Nanobody substitutions against a molybdopterin synthase subunit

The target is the molybdopterin synthase sulfur carrier subunit from Alphaproteobacteria.

Target sequence: MIIKYFSWVKDIVGKSEETISISPDIDTPEKLIDFLITKNEQYKKAFSKRATIKVAQNKIYISKSTKIKNDDEIAFFPPVTGG

Starting nanobody, numbered sequentially along the chain: QVQLVESGGGMVQPGGSLRLSCAASGFTFRDYIMSWVRRAPGKGPEWVSYILDENGYILYADSVKGRFTISRDNAKNTLYLQMNSLKPEDTALYYCAREGDSPDAPGYWGQGTQVTVSS

Modelled complex:
């Protein structure tokens, strides 16, 4: 799985992109976030307001309950805050 | 310092087109979501579109789908909005915007460029 981080999510995690292999049981963005927050304090901090984090699968905006696969590209990014 | 400078606004007739540009500096442009937001007279801000990277991840407000096209040139640190089939209700001050540096930080805005659609 390729994971991309944008904007302040990238700044807090400390990387713009990573490649990981995940268990087949991690089949939604919500479960993926649950896994990521166990990695270290930067991930926990980045996803502390997980309800505000948006997700895309293979460049398509999805909900946090949409099914995902280990060969997907997943992007995490903040909501639009245009004022 | 983060700077965003919009240009390309003007007066057009209904059905006309405009191309807005936003010159960005003071940050690593390619790593940030960029967006267009507009303020119509007497109204609050309305989100128009945003783009995550030049390879896709593009969203539009329903009111502009099929008429507006957002794009970016990461080599030139420039964001674009191609506006076609303009309507009087598109009349607004259009802002280029970037997300703040944290979940609680205010975003960064340019000065805006005026778009006026009238016969």
């Amino acid at each position: 799985m390729i994971i991309k981080y944008f904007s302040w999510v990238k700044d807090i995690v400390g990387k713009s992109e990573e490649t990981i292999s995940i268990s087949p049981d991690i089949d939604t963005p919500e479960k993926l976030i649950d896994f990521l927050i166990t990695k270290n304090e930067q991930y926990k901090k980045a996803f502390s307001k997980r309800a505000t984090i948006k997700v895309a699968q293979n460049k398509i905006y999805i909900s946090k309950s949409t099914k995902i696969k280990n060969d997907d590209e997943i992007a995490f990014f903040p909501p639009v805050t245009g004022g | 310092q983060v700077q965003l400078v919009e240009s390309g606004g003007g007066m057009v007739q209904p059905g006309g087109s405009l191309r807005l540009s936003c010159a960005a500096s003071g940050f690593t442009f390619r790593d940030y979501i960029m967006s267009w937001v507009r303020r119509a007279p007497g109204k609050g801000p309305e989100w128009v579109s945003y783009i995550l990277d030049e390879n896709g991840y593009i969203l539009y407000a329903d009111s502009v789908k099929g008429r507006f096209t957002i794009s970016r040139d990461n080599a030139k640190n420039t964001l674009y909005l191609q506006m076609n089939s303009l309507k009087p209700e598109d009349t607004a001050l259009y802002y280029c915007a970037r997300e703040g540096d944290s979940p609680d930080a205010p975003g960064y805005w340019g000065q805006g460029t005026q778009v006026t659609v009238s016969s």

All structures and outcomes here are model predictions, and none has been tested by experiment.

Candidate 1. Asp53→Asn/Gly100→Lys/Asp104→Ile changes CDR2 and CDR3 of the binder. Asp53 rests on target Phe6, Gly100 grazes target Trp8, and Asp104 forms a salt bridge with target Lys49. Predicted binding under these substitutions is impaired, so the starting design remains the parent. No reliable pose emerges. Removing two negative charges and adding a positive one may suit this lysine-bearing surface poorly, but the three effects cannot be separated.

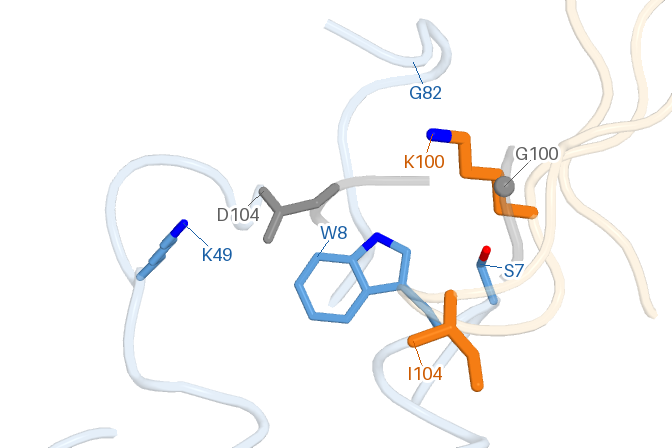
Gly100→Lys and Asp104→Ile, with old side chains in gray, new ones in orange, and target Ser7, Trp8, Lys49 and Gly82 in blue. Throughout, dashed lines are the polar contacts of just the one model drawn; the text follows the consensus of the predictions, so the two can differ.

Candidate 2. Gly56→Arg adds a long, positive side chain at a CDR2 position with no stable target contact. Applied to this binder, it is predicted to be detrimental to binding and is dropped. The complex cannot be placed with confidence. Repulsion from nearby target Lys4 and Lys59, or loss of glycine's flexibility, could contribute in this parent, but no contacts confirm either.

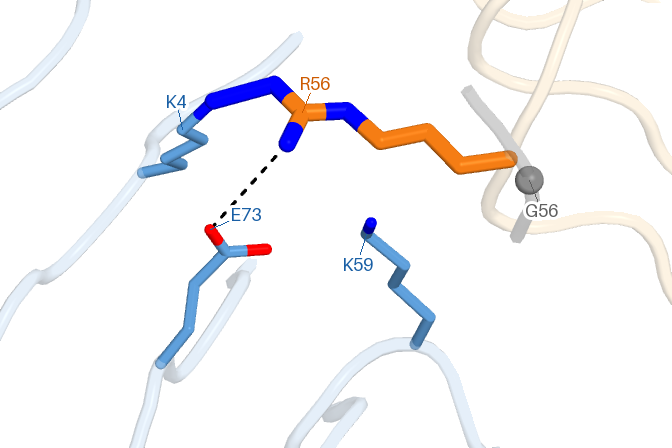
Gly56→Arg with target Lys4, Lys59 and Glu73.

Candidate 3. Ile33→Met/Glu54→Asp/Gly56→Arg spans two loops. Ile33 in CDR1 lies against target Phe77, while neither CDR2 residue holds a lasting contact. The modeled complex suggests that the combination tightens binding, and it becomes the parent. Met33 reaches target Phe77 and Pro78, and Asp54 remains unengaged. Arg56 makes a backbone hydrogen bond to target Lys59, which binder Leu59 now also touches. Since Arg56 alone is unfavorable, one or both companions probably supply the gain or help accommodate the arginine.

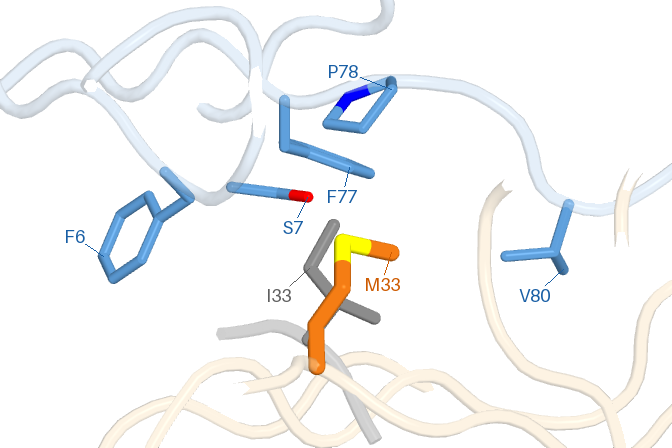
Ile33→Met with target Phe6, Ser7, Phe77, Pro78 and Val80.

Candidate 4. Pro106→Thr replaces a CDR3 proline that has no consistent target contact. It is worth a look because it leaves predicted binding about where it was, and the parent stays. Thr106 finds no partner either, suggesting that the interface depends little on the proline's rigid ring.

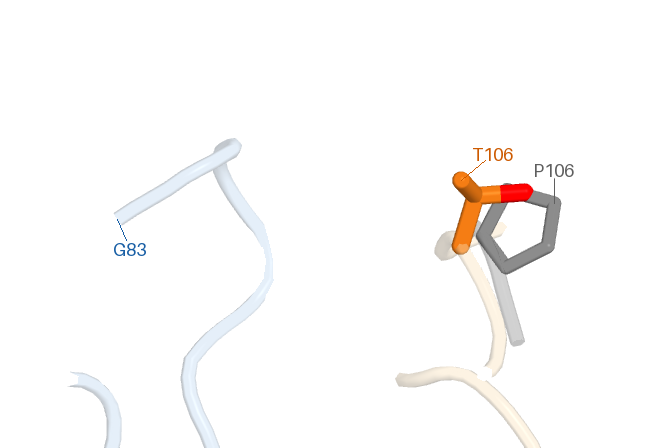
Pro106→Thr with target Gly83.

Candidate 5. Asp104→Gln removes the CDR3 charge that pairs with target Lys49. Computed binding under this substitution is preserved, and the parent keeps Asp104. Gln104 lies against the same lysine without a salt bridge. The ion pair may contribute little, as is common near solvent, or the new packing may compensate for it.

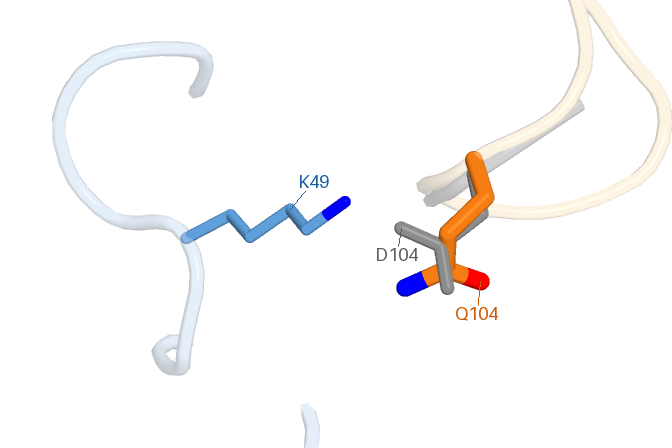
Asp104→Gln with target Lys49.

Candidate 6. Glu99→Ser shortens a CDR3 residue that hydrogen-bonds to target Ser7 and touches both it and Pro78. The substitution is predicted to be beneficial for binding and is carried forward. Ser99 retains only the Pro78 contact, but binder Ser35 now meets target Val80, and binder Pro103 meets target Lys49. A small, neutral side chain may let the surfaces settle together without burying a charge.

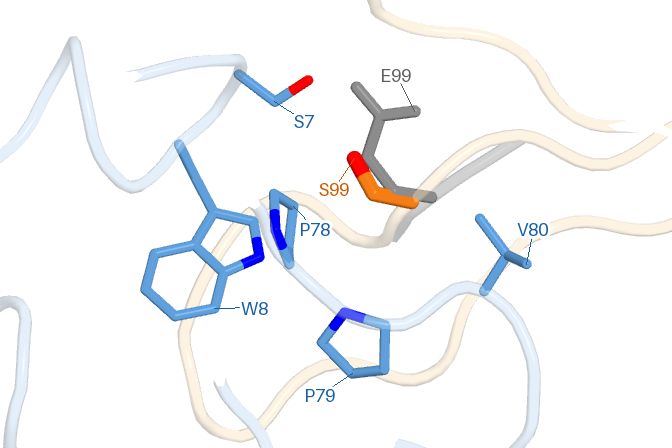
Glu99→Ser with target Ser7, Trp8, Pro78, Pro79 and Val80.

Candidate 7. Tyr57→Arg replaces a CDR2 aromatic residue that contacts target Lys4, Phe6, Lys59 and Ala75 and hydrogen-bonds to the Lys59 backbone. Modeling suggests that it greatly loosens binding relative to the parent, which is retained. There is no dependable pose to inspect. Arginine probably forfeits the ring's broad packing while bringing positive charge close to two target lysines.

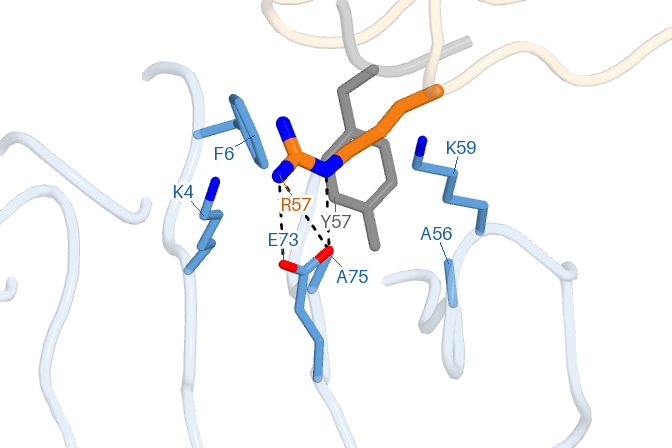
Tyr57→Arg with target Lys4, Phe6, Ala56, Lys59, Glu73 and Ala75.

Candidate 8. Asp53→Trp/Ser99→Asn/Ala105→His enlarges three side chains. Asp53 in CDR2 only brushes target Phe6; in CDR3, Ser99 touches target Pro78 and Ala105 has no regular partner. The combination is notable because it severely impairs predicted binding, and it is discarded. The binder's placement becomes uncertain. Added bulk may crowd the interface, although no single substitution can be blamed.

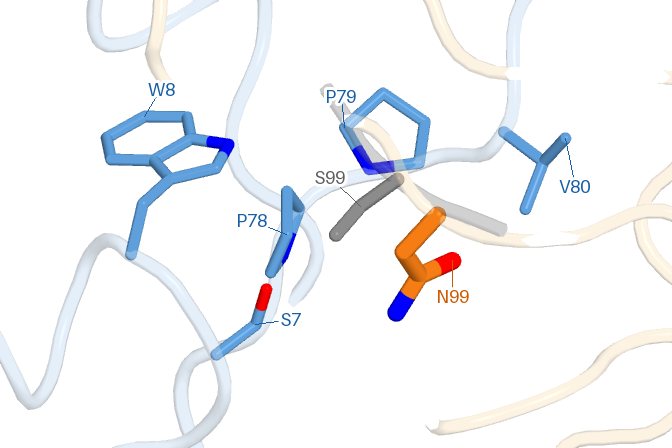
Ser99→Asn with target Ser7, Trp8, Pro78, Pro79 and Val80.

Candidate 9. Tyr57→Ile puts a branched aliphatic group in place of the ring that spans target Lys4, Phe6, Lys59 and Ala75. Predicted binding under this substitution is strongly impaired, so Tyr57 stays. Again, no trustworthy pose results. Isoleucine adds no charge, so the likeliest cause shared with arginine is loss of tyrosine's flat ring and its hydrogen bond. Hydrophobicity alone appears insufficient.

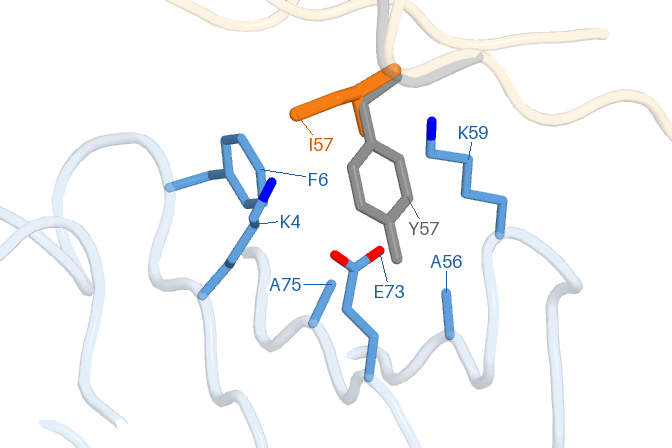
Tyr57→Ile, laid onto the parent's pose, with target Lys4, Phe6, Ala56, Lys59, Glu73 and Ala75.

Candidate 10. Leu52→Phe introduces a ring where CDR2 sits against target Phe6 and Phe77. In this binder, it is predicted to be detrimental to binding and is not kept. Phe52 touches both phenylalanines, but binder Tyr57 loses target Lys4 and binder Pro103 loses target Lys49. The larger, stiffer side chain may shift the binder enough to disturb contacts elsewhere.

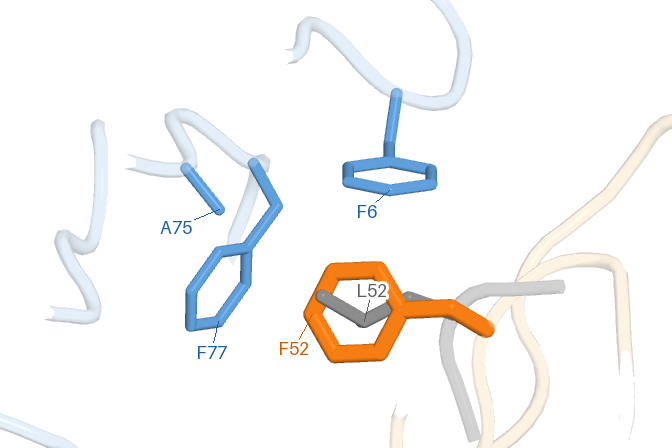
Leu52→Phe with target Phe6, Ala75 and Phe77.

Candidate 11. Pro103→Glu alters a CDR3 residue nestled against target Trp8, Ile12 and Lys49. The modeled complex suggests essentially unchanged binding, and the parent stands. Glu103 keeps only the Trp8 contact. Binder Ser102 gains a backbone hydrogen bond to that tryptophan, while binder Ser99 loses target Pro78. The gain and losses may roughly cancel.

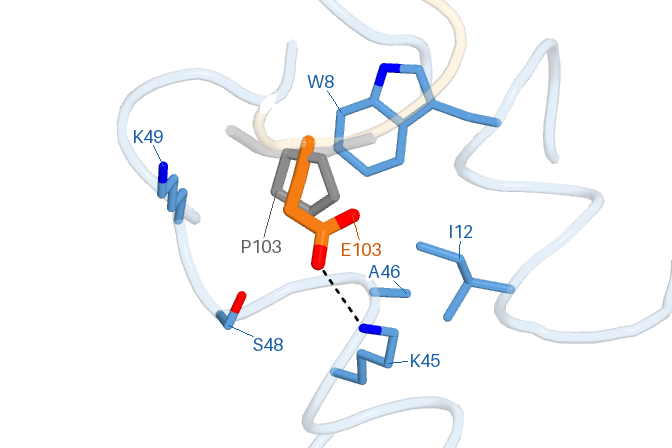
Pro103→Glu with target Trp8, Ile12, Lys45, Ala46, Ser48 and Lys49.

Candidate 12. Tyr57→Phe removes the hydroxyl from the CDR2 residue that hydrogen-bonds to the backbone of target Lys59. It merits a look because it impairs predicted binding, and tyrosine is retained. Phe57 contacts target Phe6, Ala56, Lys59 and Ala75, and binder Trp109 gains target Gly82, but the hydrogen bond and the target Lys4 contact disappear. The penalty is smaller than with arginine or isoleucine, suggesting that ring and hydroxyl both contribute.

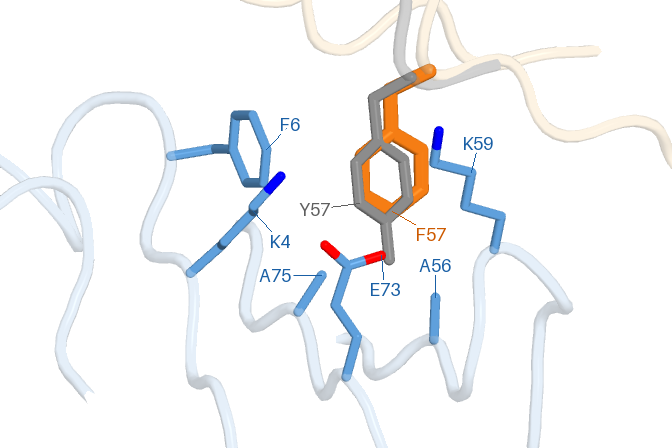
Tyr57→Phe with target Lys4, Phe6, Ala56, Lys59, Glu73 and Ala75.

Candidate 13. Met33→Ile/Ser99→Glu/Ala105→Ser restores two starting residues and adds a hydroxyl in CDR3. In the parent, Met33 touches target Ser7, Phe77 and Pro78, Ser99 touches target Pro78, and Ala105 has no persistent contact. Computed binding under this combination is impaired, and it is set aside. Ile33 keeps the methionine's partners and adds target Val80, while Glu99 trades Pro78 for a hydrogen bond to target Ser7. Binder Ala97 and Trp109 both lose their hold on Val80, which may outweigh the new contacts.

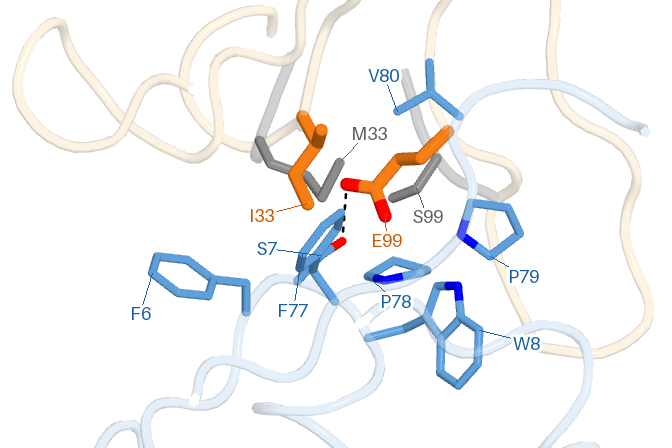
Met33→Ile and Ser99→Glu with target Phe6, Ser7, Trp8, Phe77, Pro78, Pro79 and Val80.

Candidate 14. Ala105→Ser now comes alone, at a CDR3 position that does not steadily engage the target. It is predicted to be beneficial for binding and enters the parent. Ser105 has no stable partner either, so the contacts do not explain the gain. The result does suggest that one or both reversions account for the previous candidate's loss.

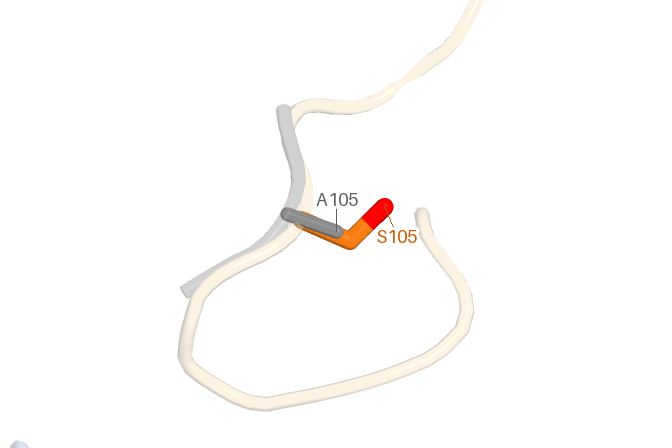
Ala105→Ser, with no target residue close enough to be drawn.

Candidate 15. Leu52→Met places an unbranched side chain at the CDR2 position touching target Phe6 and Phe77. The modeled complex suggests tighter binding than the parent's, and the substitution is adopted. Met52 keeps both partners. Binder Asp53 gains a hydrogen bond to the target Ser7 backbone and a salt bridge with target Lys10, while binder Asp54 meets target Phe6. Flexible methionine may fit the two rings better than leucine or phenylalanine does, letting the neighboring loop residues approach.

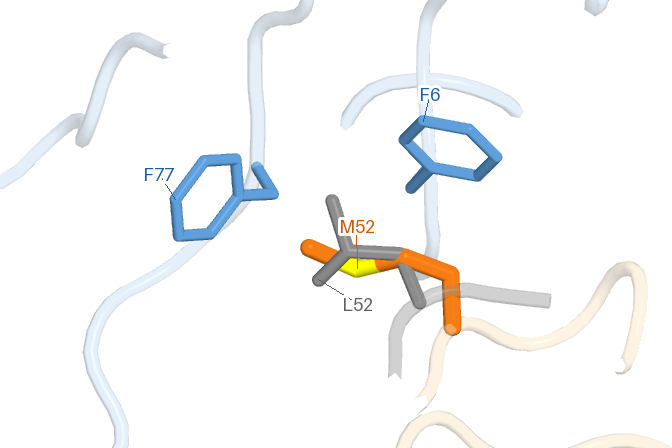
Leu52→Met with target Phe6 and Phe77.

Candidate 16. Gly100→Asp adds an acidic side chain where CDR3 skims target Ser7 and Trp8. It deserves attention because it sharply impairs predicted binding, and glycine stays. Asp100 hydrogen-bonds to target Thr81, but binder Trp109 loses its hydrogen bond to the target Val80 backbone. The position may have little room for a charged group, or may need glycine's backbone freedom.

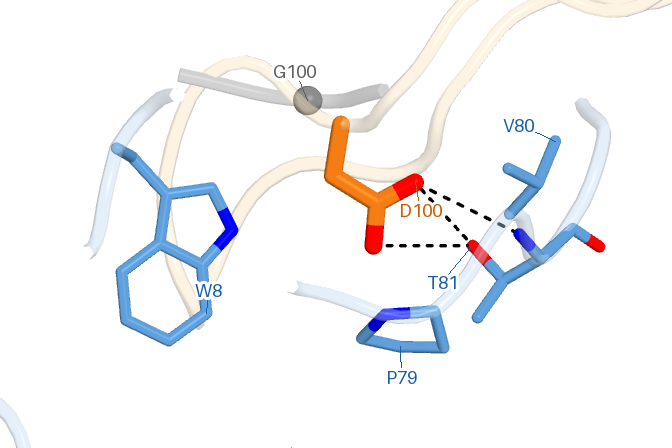
Gly100→Asp with target Trp8, Pro79, Val80 and Thr81.

The best design is candidate 15, which carries Ile33→Met/Leu52→Met/Glu54→Asp/Gly56→Arg/Glu99→Ser/Ala105→Ser. Its predicted binding is far better than the starting design's, with moderate confidence in the modeled interface.

Final sequence: QVQLVESGGGMVQPGGSLRLSCAASGFTFRDYMMSWVRRAPGKGPEWVSYIMDDNRYILYADSVKGRFTISRDNAKNTLYLQMNSLKPEDTALYYCARSGDSPDSPGYWGQGTQVTVSS

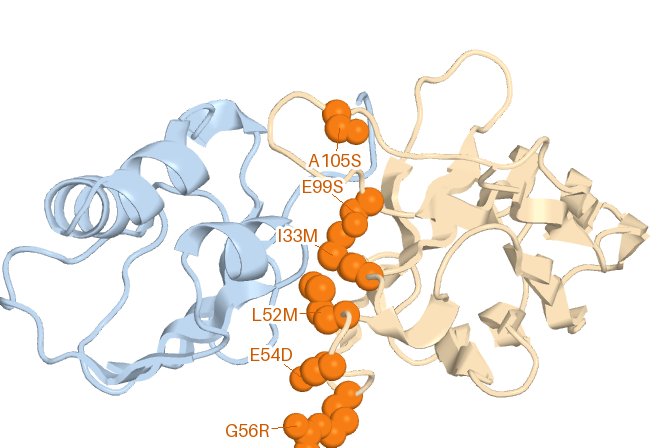
The final complex, with the target in pale blue, the binder in pale orange, and side chains that differ from the start as orange spheres.

The predictions favor a binder that covers target Phe6, Phe77 and Pro78 with adaptable hydrophobic side chains. Methionine is preferred at binder position 52 and suits position 33, although its effect there is never isolated. The clearest requirement is binder Tyr57, with its broad ring packing and its hydrogen bond to the target Lys59 backbone. Binder Ser35, Tyr50, Ala97 and framework Trp109 gather around target Val80, and two unfavorable candidates lose the Trp109 hydrogen bond there.

In CDR3, the predictions favor small, neutral residues: serine at 99 and 105, and glycine at 100. Binder Asp53 and Asp104 pair with target Lys10 and Lys49, though glutamine serves about as well at 104, and positions 103 and 106 each tolerate the one replacement tried. The models argue against replacing Tyr57, placing phenylalanine at 52, or putting acidic side chains at 99 or 100, and they support Arg56 only alongside its accompanying substitutions.